Shaping a nanobody against an acidic helical site on an antirestriction protein

The site on this antirestriction protein from Actinomycetaceae posed a problem of mixed chemistry. Its helices and adjoining loops presented aspartate and glutamate side chains beside an arginine and a scattering of aliphatic and aromatic groups. A binder had to cover nonpolar surface without leaving the neighboring charges stripped of water and short of partners. All structures and changes in binding described here came from computation, with nothing measured in the lab.

Target sequence: MNENTQEAFEAWVDSGMAEPRRFDESYQGYWPSFQDYLAEEVEEMQRSWTEEAVRYFDWNLYERDQLHSYTVCDAPNGGVYVFLDL

Starting nanobody, 125 residues: QVQLQESGGGLVQAGGSLRLSCAASGHTDNLRAMGWFRQAPGKEREFVGAIWLIGTKTSYADSVKDRFTISRDNAKNTVYLEMNNLKPEDTAVYYCAAGYRLTVRGLKPEEIDYWGQGTQVTVSS

This is the structural model for those sequences.
Amino acid sequence: MNENTQEAFEAWVDSGMAEPRRFDESYQGYWPSFQDYLAEEVEEMQRSWTEEAVRYFDWNLYERDQLHSYTVCDAPNGGVYVFLDL
Amino acid sequence: QVQLQESGGGLVQAGGSLRLSCAASGHTDNLRAMGWFRQAPGKEREFVGAIWLIGTKTSYADSVKDRFTISRDNAKNTVYLEMNNLKPEDTAVYYCAAGYRLTVRGLKPEEIDYWGQGTQVTVSS
Repeated sequence: MNENTQEAFEAWVDSGMAEPRRFDESYQGYWPSFQDYLAEEVEEMQRSWTEEAVRYFDWNLYERDQLHSYTVCDAPNGGVYVFLDL
Repeated sequence: QVQLQESGGGLVQAGGSLRLSCAASGHTDNLRAMGWFRQAPGKEREFVGAIWLIGTKTSYADSVKDRFTISRDNAKNTVYLEMNNLKPEDTAVYYCAAGYRLTVRGLKPEEIDYWGQGTQVTVSS
């Protein structure tokens, strides 16, 4: 049992974006920052990329576009709770 | 078109500390990881540690874990290696490394895009 899950849910409700029945689908965990969340995904994705794709990947555009699909809630003691908008 | 400049090497007694710096210059916008390798005489160049330039993740070789710390300056393309509780077996040339892949896990020399010239660290008993 993870007590941070309850705090994450409450932060999500406070954001106005919560869909309570979809918490398990939406919640992507606690992270030091949204950049850290995306960076873990990109590190895994790029394992299959060519060197050219890796070199020219537009991180700033990717981060900006990805943010539109997430609700990011500040945690009280630092870090963020990340929710995928369904 | 990236240059890496190490500094901070030298002679230190066992149990002592040193701080290495590596400044990246040139076309650095797409660099995603920086780190350190080292090479003792007669040995292969070995991984020491690395840091993401996006996010906060770090990774260290087991032999230096809990003694060495990698950090970076967000305002500059500079990475630091704080070396504490140094041992004679830490004696080596330390090389700054940088690359375009956002990875610190299982980093291998052939995956490095740029190398520095190296800085000597000598730990006396």

Residues are numbered sequentially along each chain, not by an antibody scheme. In the starting model, the binder's CDR2 lay against the target's D36, A39, E40, E43 and W59, while CDR3 reached from A39 and V42 across to E51, V54 and R55. Each mutant was built on the baseline, the best design up to that point, and compared with it.

The T103S mutant's affinity for the target was estimated to be close to that of the baseline. In CDR3, T103 had rested against the target's E43 and hydrogen bonded to it. Serine only grazed E43 and Q46, and the backbone of the binder's V104 also lost its hydrogen bond to E43. These bonds apparently contributed little, and the threonine stayed.

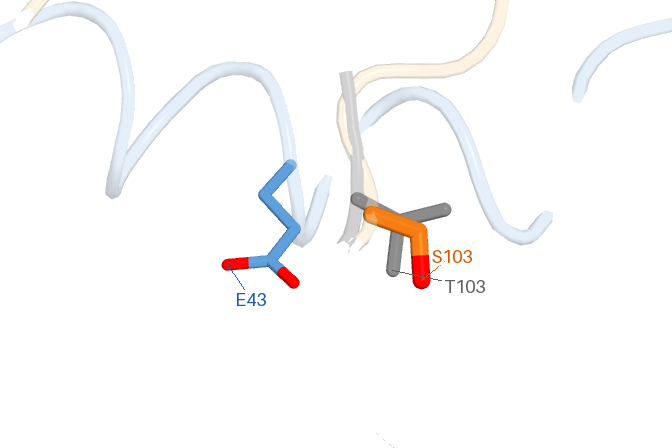
T103S beside the target's E43, with the old side chain in gray, the new one in orange and target residues in blue. In every panel, a dashed line is a polar contact in that particular model; the description keeps to bonds found in a majority of the models.

With N30S in CDR1, the predicted interaction was essentially unaffected. Asparagine had hydrogen bonded to the backbone of the target's R55, which the shorter serine hardly reached. That bond seemed dispensable too, and the baseline was unchanged.

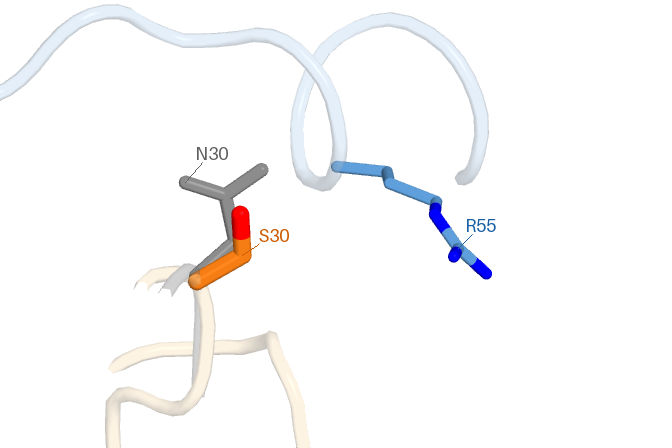
N30S and the target's R55.

The L102G mutant was expected to bind far more weakly than the baseline. This CDR3 leucine had sat against the target's A39 and V42, with its backbone hydrogen bonded to Q46. The mutant could not be placed reliably on the target, so its contacts were unknown. Glycine removes nonpolar bulk and loosens a loop, and either could have contributed. Leucine was retained.

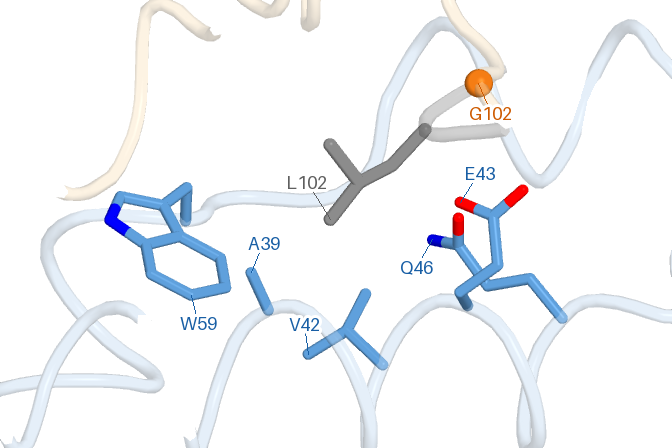
L102G among the target's A39, V42, E43, Q46 and W59.

Combining Y100P, L102G and T103Y in CDR3 gave an estimated affinity far below the baseline's. The original residues had engaged the target's R55 through Y100, A39, V42 and Q46 through L102, and E43 through T103. No dependable binding geometry emerged for the mutant, and it was dropped. Since L102G alone had caused a large decline, the result said little about the proline or the new tyrosine.

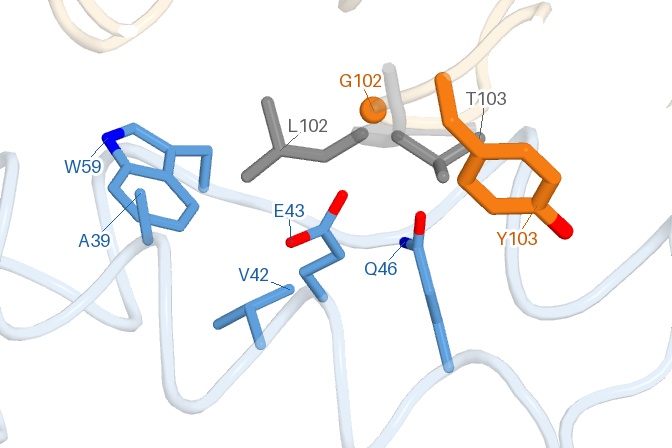
L102G and T103Y, overlaid on the earlier design's pose, with the target's A39, V42, E43, Q46 and W59.

The modelled interaction benefited from V104M, also in CDR3. Valine had made a backbone hydrogen bond to the target's E43, yet methionine had no persistent contact with the target. Instead, the binder's Y100 gained a backbone hydrogen bond to Q46 and contact with V54, and L102 settled against E43. Meanwhile Y100 lost its hydrogen bond to R55, and the binder's K57 its salt bridge to E43. The gain was probably indirect, perhaps from a reseating of the loop. This mutant became the baseline.

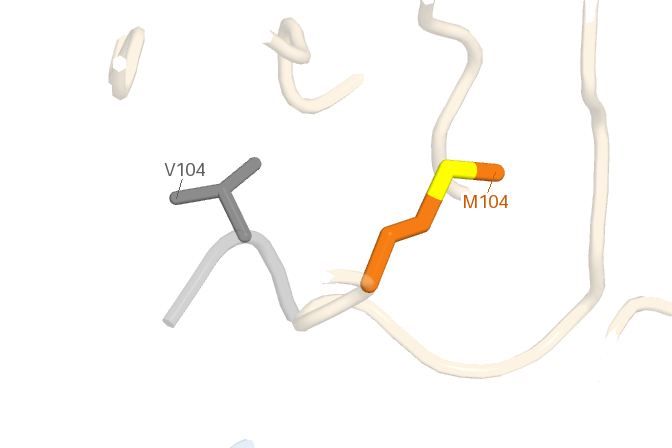
V104M, with the old binder overlaid on the new pose and no target residue near enough to be drawn.

The Y100H mutant was predicted to bind on par with this baseline. Tyrosine had lain against the target's V54 and R55 and bonded through its backbone to Q46, whereas histidine kept only the R55 contact. A smaller ring beside that arginine appeared sufficient, but with nothing gained, tyrosine remained.

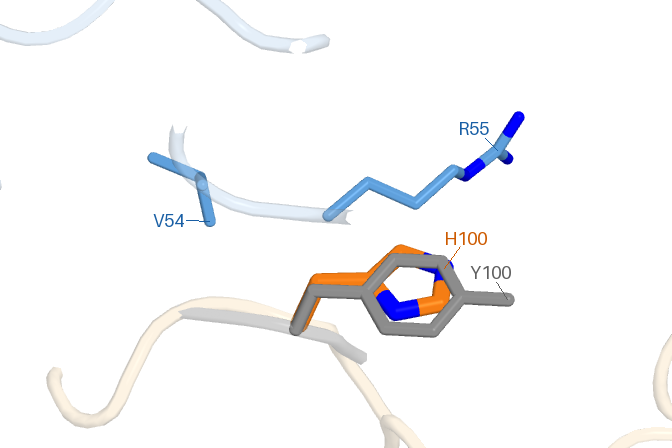
Y100H next to the target's V54 and R55.

The affinity of the L102I mutant was estimated to be lower than the baseline's. Isoleucine preserved leucine's contacts with the target's A39 and E43 and the backbone bond to Q46, and even added V42. Elsewhere, however, the binder's N30 lost its hydrogen bond to the R55 backbone, and Y100 its bond to Q46. Similar losses had been tolerated before, so the contacts did not fully explain the decline. Branching next to the backbone may have suited the loop poorly. The substitution was not kept.

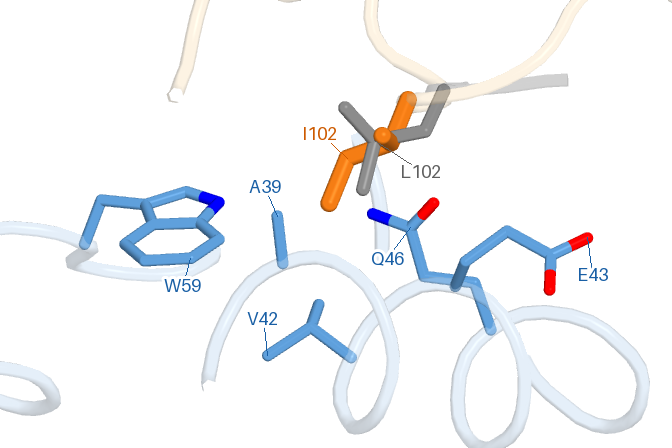
L102I with the target's A39, V42, E43, Q46 and W59.

When W52R and I54M in CDR2 were joined with L102M, the computed interaction improved. Tryptophan had covered the target's A39, E40 and E43; arginine kept the A39 contact and formed salt bridges with both glutamates, a natural match for that acidic patch. M54 stayed against the target's W59 but gave up isoleucine's contact with Q35. M102 exchanged A39 for V42 and W59 while holding E43 and the backbone bond to Q46.

Nearby, the backbone of the binder's G55 gained a hydrogen bond to the target's Q35. The binder's R101 moved against Q46 and lost its bond to the W49 backbone, and T103 lost its bond to E43. Charge pairing and the flexible reach of methionine were both plausible contributors, but no substitution was tested alone. All three entered the baseline.

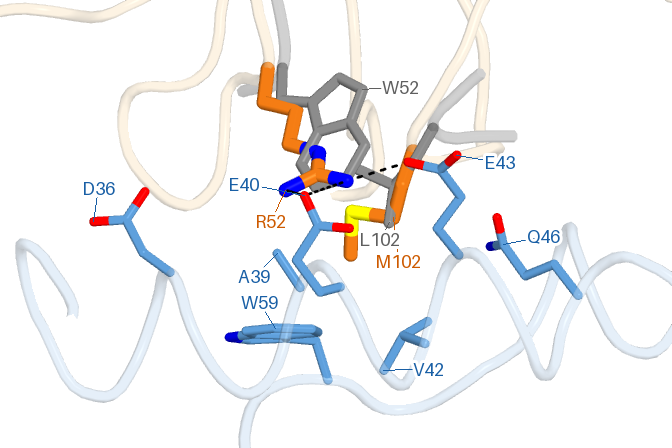
W52R and L102M facing the target's D36, A39, E40, V42, E43, Q46 and W59.

A mutant carrying R52W, R101S and Y114D was expected to show far weaker binding than the new baseline, and its position on the target was uncertain. It gave up R52's salt bridges to the target's E40 and E43. It also removed R101, which had paired with E51, bonded to the Q46 backbone and leaned on Q46 and V54. Y114, in CDR3, had only brushed the target's R55. Losing two positive charges and adding a negative one probably suited this acidic site badly, although the effects could not be separated. None was carried forward.

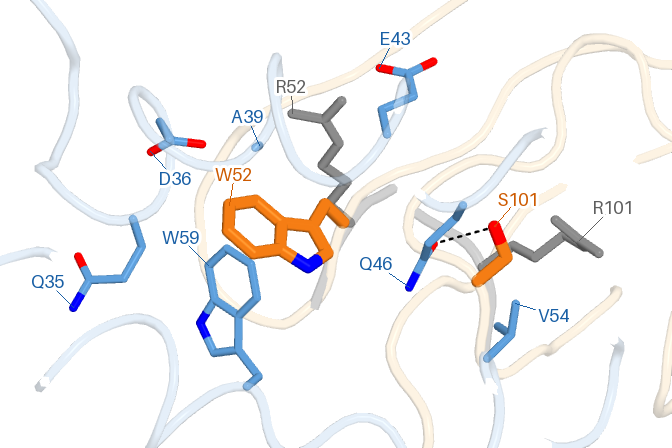
R52W and R101S with the target's Q35, D36, A39, E43, Q46, V54 and W59.

The T56S mutant's estimated affinity was about the same as the baseline's. In CDR2, serine reproduced threonine's backbone and side-chain hydrogen bonds to the target's D36. The hydroxyl survived and the methyl group seemed to matter little. The baseline kept threonine.

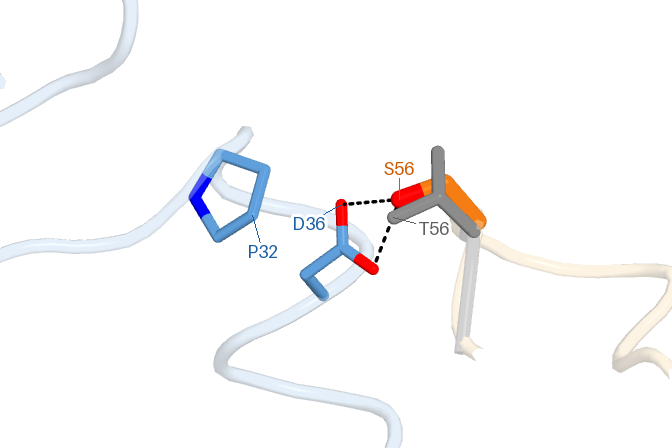
T56S near the target's P32 and D36.

With R101D, the predicted interaction suffered severely. Aspartate made only glancing contact with the target's Q46 and V54, losing arginine's salt bridge to E51 and hydrogen bond to the Q46 backbone. The binder's Y100 lost its own bond to Q46. Contact between M102 and A39, and relief of the close approach between the binder's D113 and E51, did not compensate. A short acidic side chain was presumably wrong in both reach and charge, and arginine stayed.

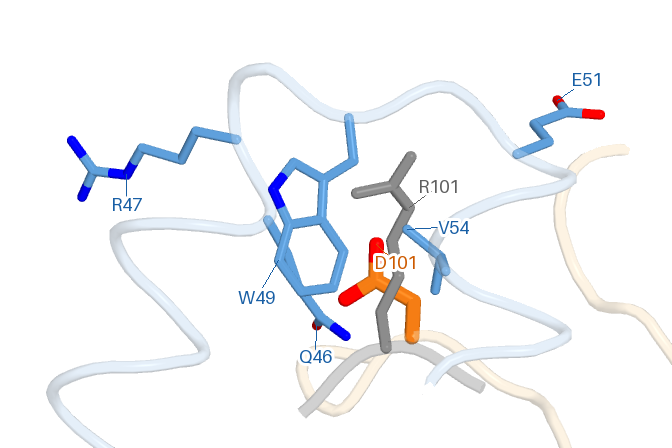
R101D with the target's Q46, R47, W49, E51 and V54.

Together, R32F, M54F and M102G were expected to give weaker binding than the baseline. In CDR1, R32 had scarcely met the target's F57 and W59, while phenylalanine lay against A39, E43 and W59. F54 extended methionine's W59 contact to Q35, L38 and E63. G102 kept the backbone bond to Q46 but lost the side-chain contacts with V42, E43 and W59. The binder's R52 gained a salt bridge to D36, and R101 eased away from Q46. The rings may have partly filled in for the missing methionine, though that was not isolated. Despite its new contacts, the mutant was set aside.

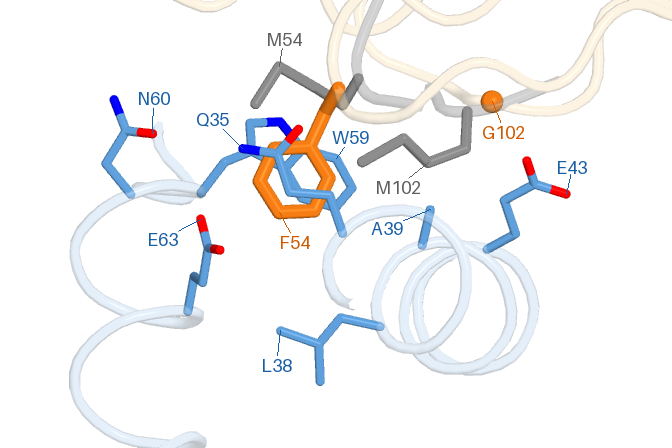
M54F and M102G with the target's Q35, L38, A39, E43, W59, N60 and E63.

The R32L mutant's affinity was estimated to be higher than the baseline's. Leucine nestled against the target's W59, which arginine had only skirted. The binder's M102 gained contact with A39, its D113 no longer sat close to the like-charged E51, and R101 lost some contact with Q46. A nonpolar side chain likely suited the tryptophan better than a charge with no salt-bridge partner, even on an acidic target. R32L joined the baseline.

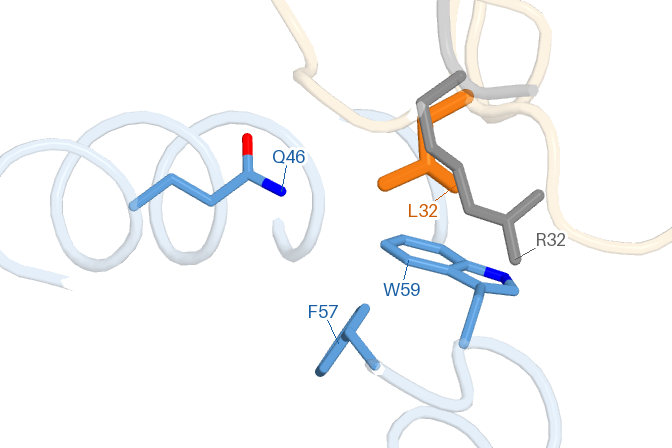
R32L beside the target's Q46, F57 and W59.

The modelled interaction deteriorated sharply with G55K, Y100Q and T103N, and no trustworthy complex was obtained. Beforehand, the binder's G55 had bonded through its backbone to the target's Q35, Y100 had engaged Q46, V54 and R55, and T103 had been only lightly in touch with E43. Lysine might have crowded a spot where glycine let CDR2 approach closely, but the other substitutions could also have been responsible. The baseline stood.

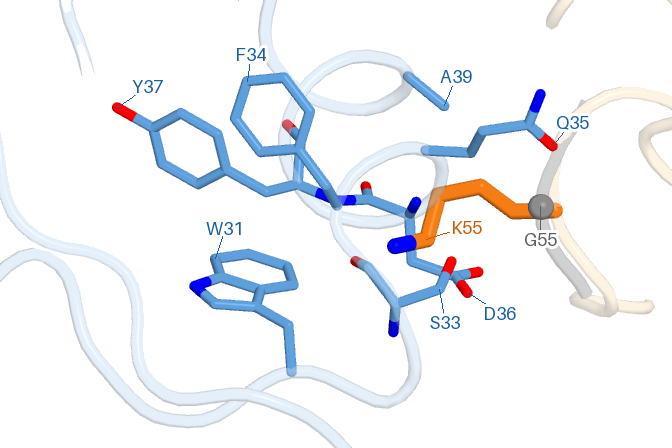
G55K, overlaid on the earlier design's pose, with the target's W31, S33, F34, Q35, D36, Y37 and A39.

The R101T mutant was predicted to bind more weakly than the baseline. Threonine made little contact with the target's Q46 and V54 and supplied neither the E51 salt bridge nor the bond to the Q46 backbone, although the binder's T103 regained its hydrogen bond to E43. The decline was milder than with aspartate, suggesting that losing arginine was costly and reversing its charge more so. R101 was kept.

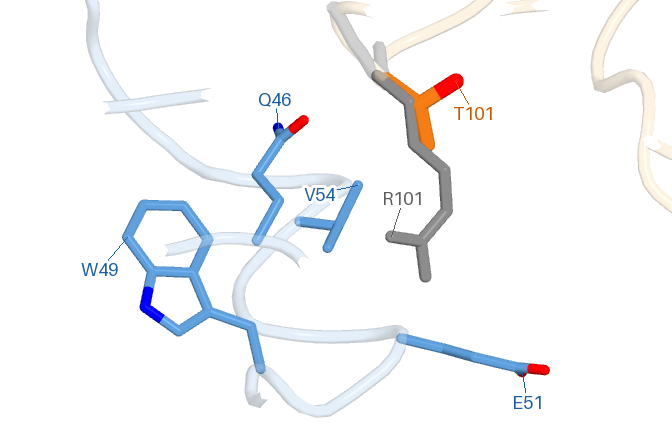
R101T with the target's Q46, W49, E51 and V54.

The estimated affinity of the G55Q mutant was far lower than the baseline's. Glutamine pressed against the target's Q35, D36, A39 and W59, but glycine's backbone bond to Q35 disappeared, as did the hydrogen bonds from the binder's T56 to D36. The added bulk probably displaced CDR2 from the helix, a reading that also fitted the mutant containing G55K. Glycine was retained.

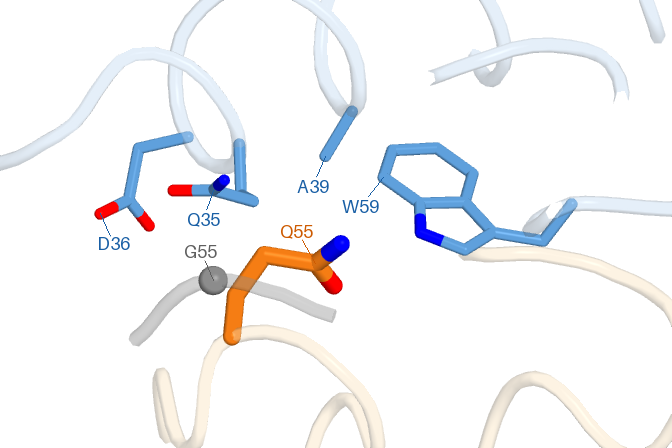
G55Q against the target's Q35, D36, A39 and W59.

The best design overall carried R32L, W52R, I54M, L102M and V104M. It was predicted to bind far better than the starting nanobody, with a confidently modelled interface.

Final sequence: QVQLQESGGGLVQAGGSLRLSCAASGHTDNLLAMGWFRQAPGKEREFVGAIRLMGTKTSYADSVKDRFTISRDNAKNTVYLEMNNLKPEDTAVYYCAAGYRMTMRGLKPEEIDYWGQGTQVTVSS

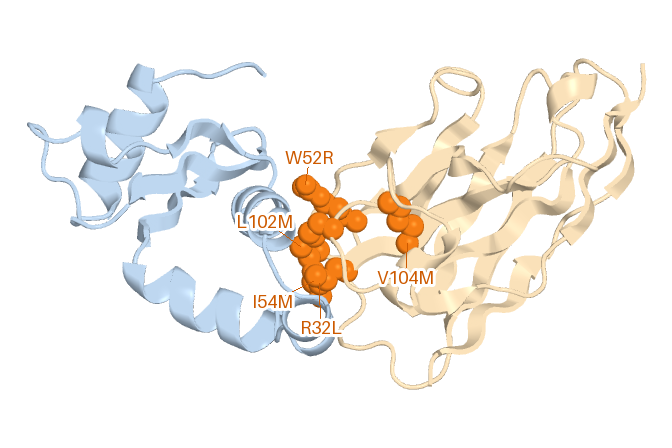
The whole final complex, with the target in pale blue, the binder in pale orange and side chains that differ from the start as orange spheres.

The predictions favored positive charge where it had a specific partner. The best-supported case was the binder's R101, reaching the target's E51 and Q46 backbone. R52 paired with E40 and E43, and K57 with E40, though neither was tested alone. Around the target's W59, they favored nonpolar side chains: leucine at binder position 32 and, as introduced in combination, methionines at 54 and 102, the latter also covering A39, V42 and E43. Methionine at 104 helped without steady target contact.

They also favored glycine at binder position 55 and a small hydroxyl side chain at 56, holding CDR2 against the target's Q35 and D36. Positions 30, 100 and 103 tolerated the conservative changes tried. The choices to avoid were bulk at 55, a short or acidic residue at 101, and glycine or isoleucine at 102. Additional contacts alone were a poor guide to predicted binding at this site.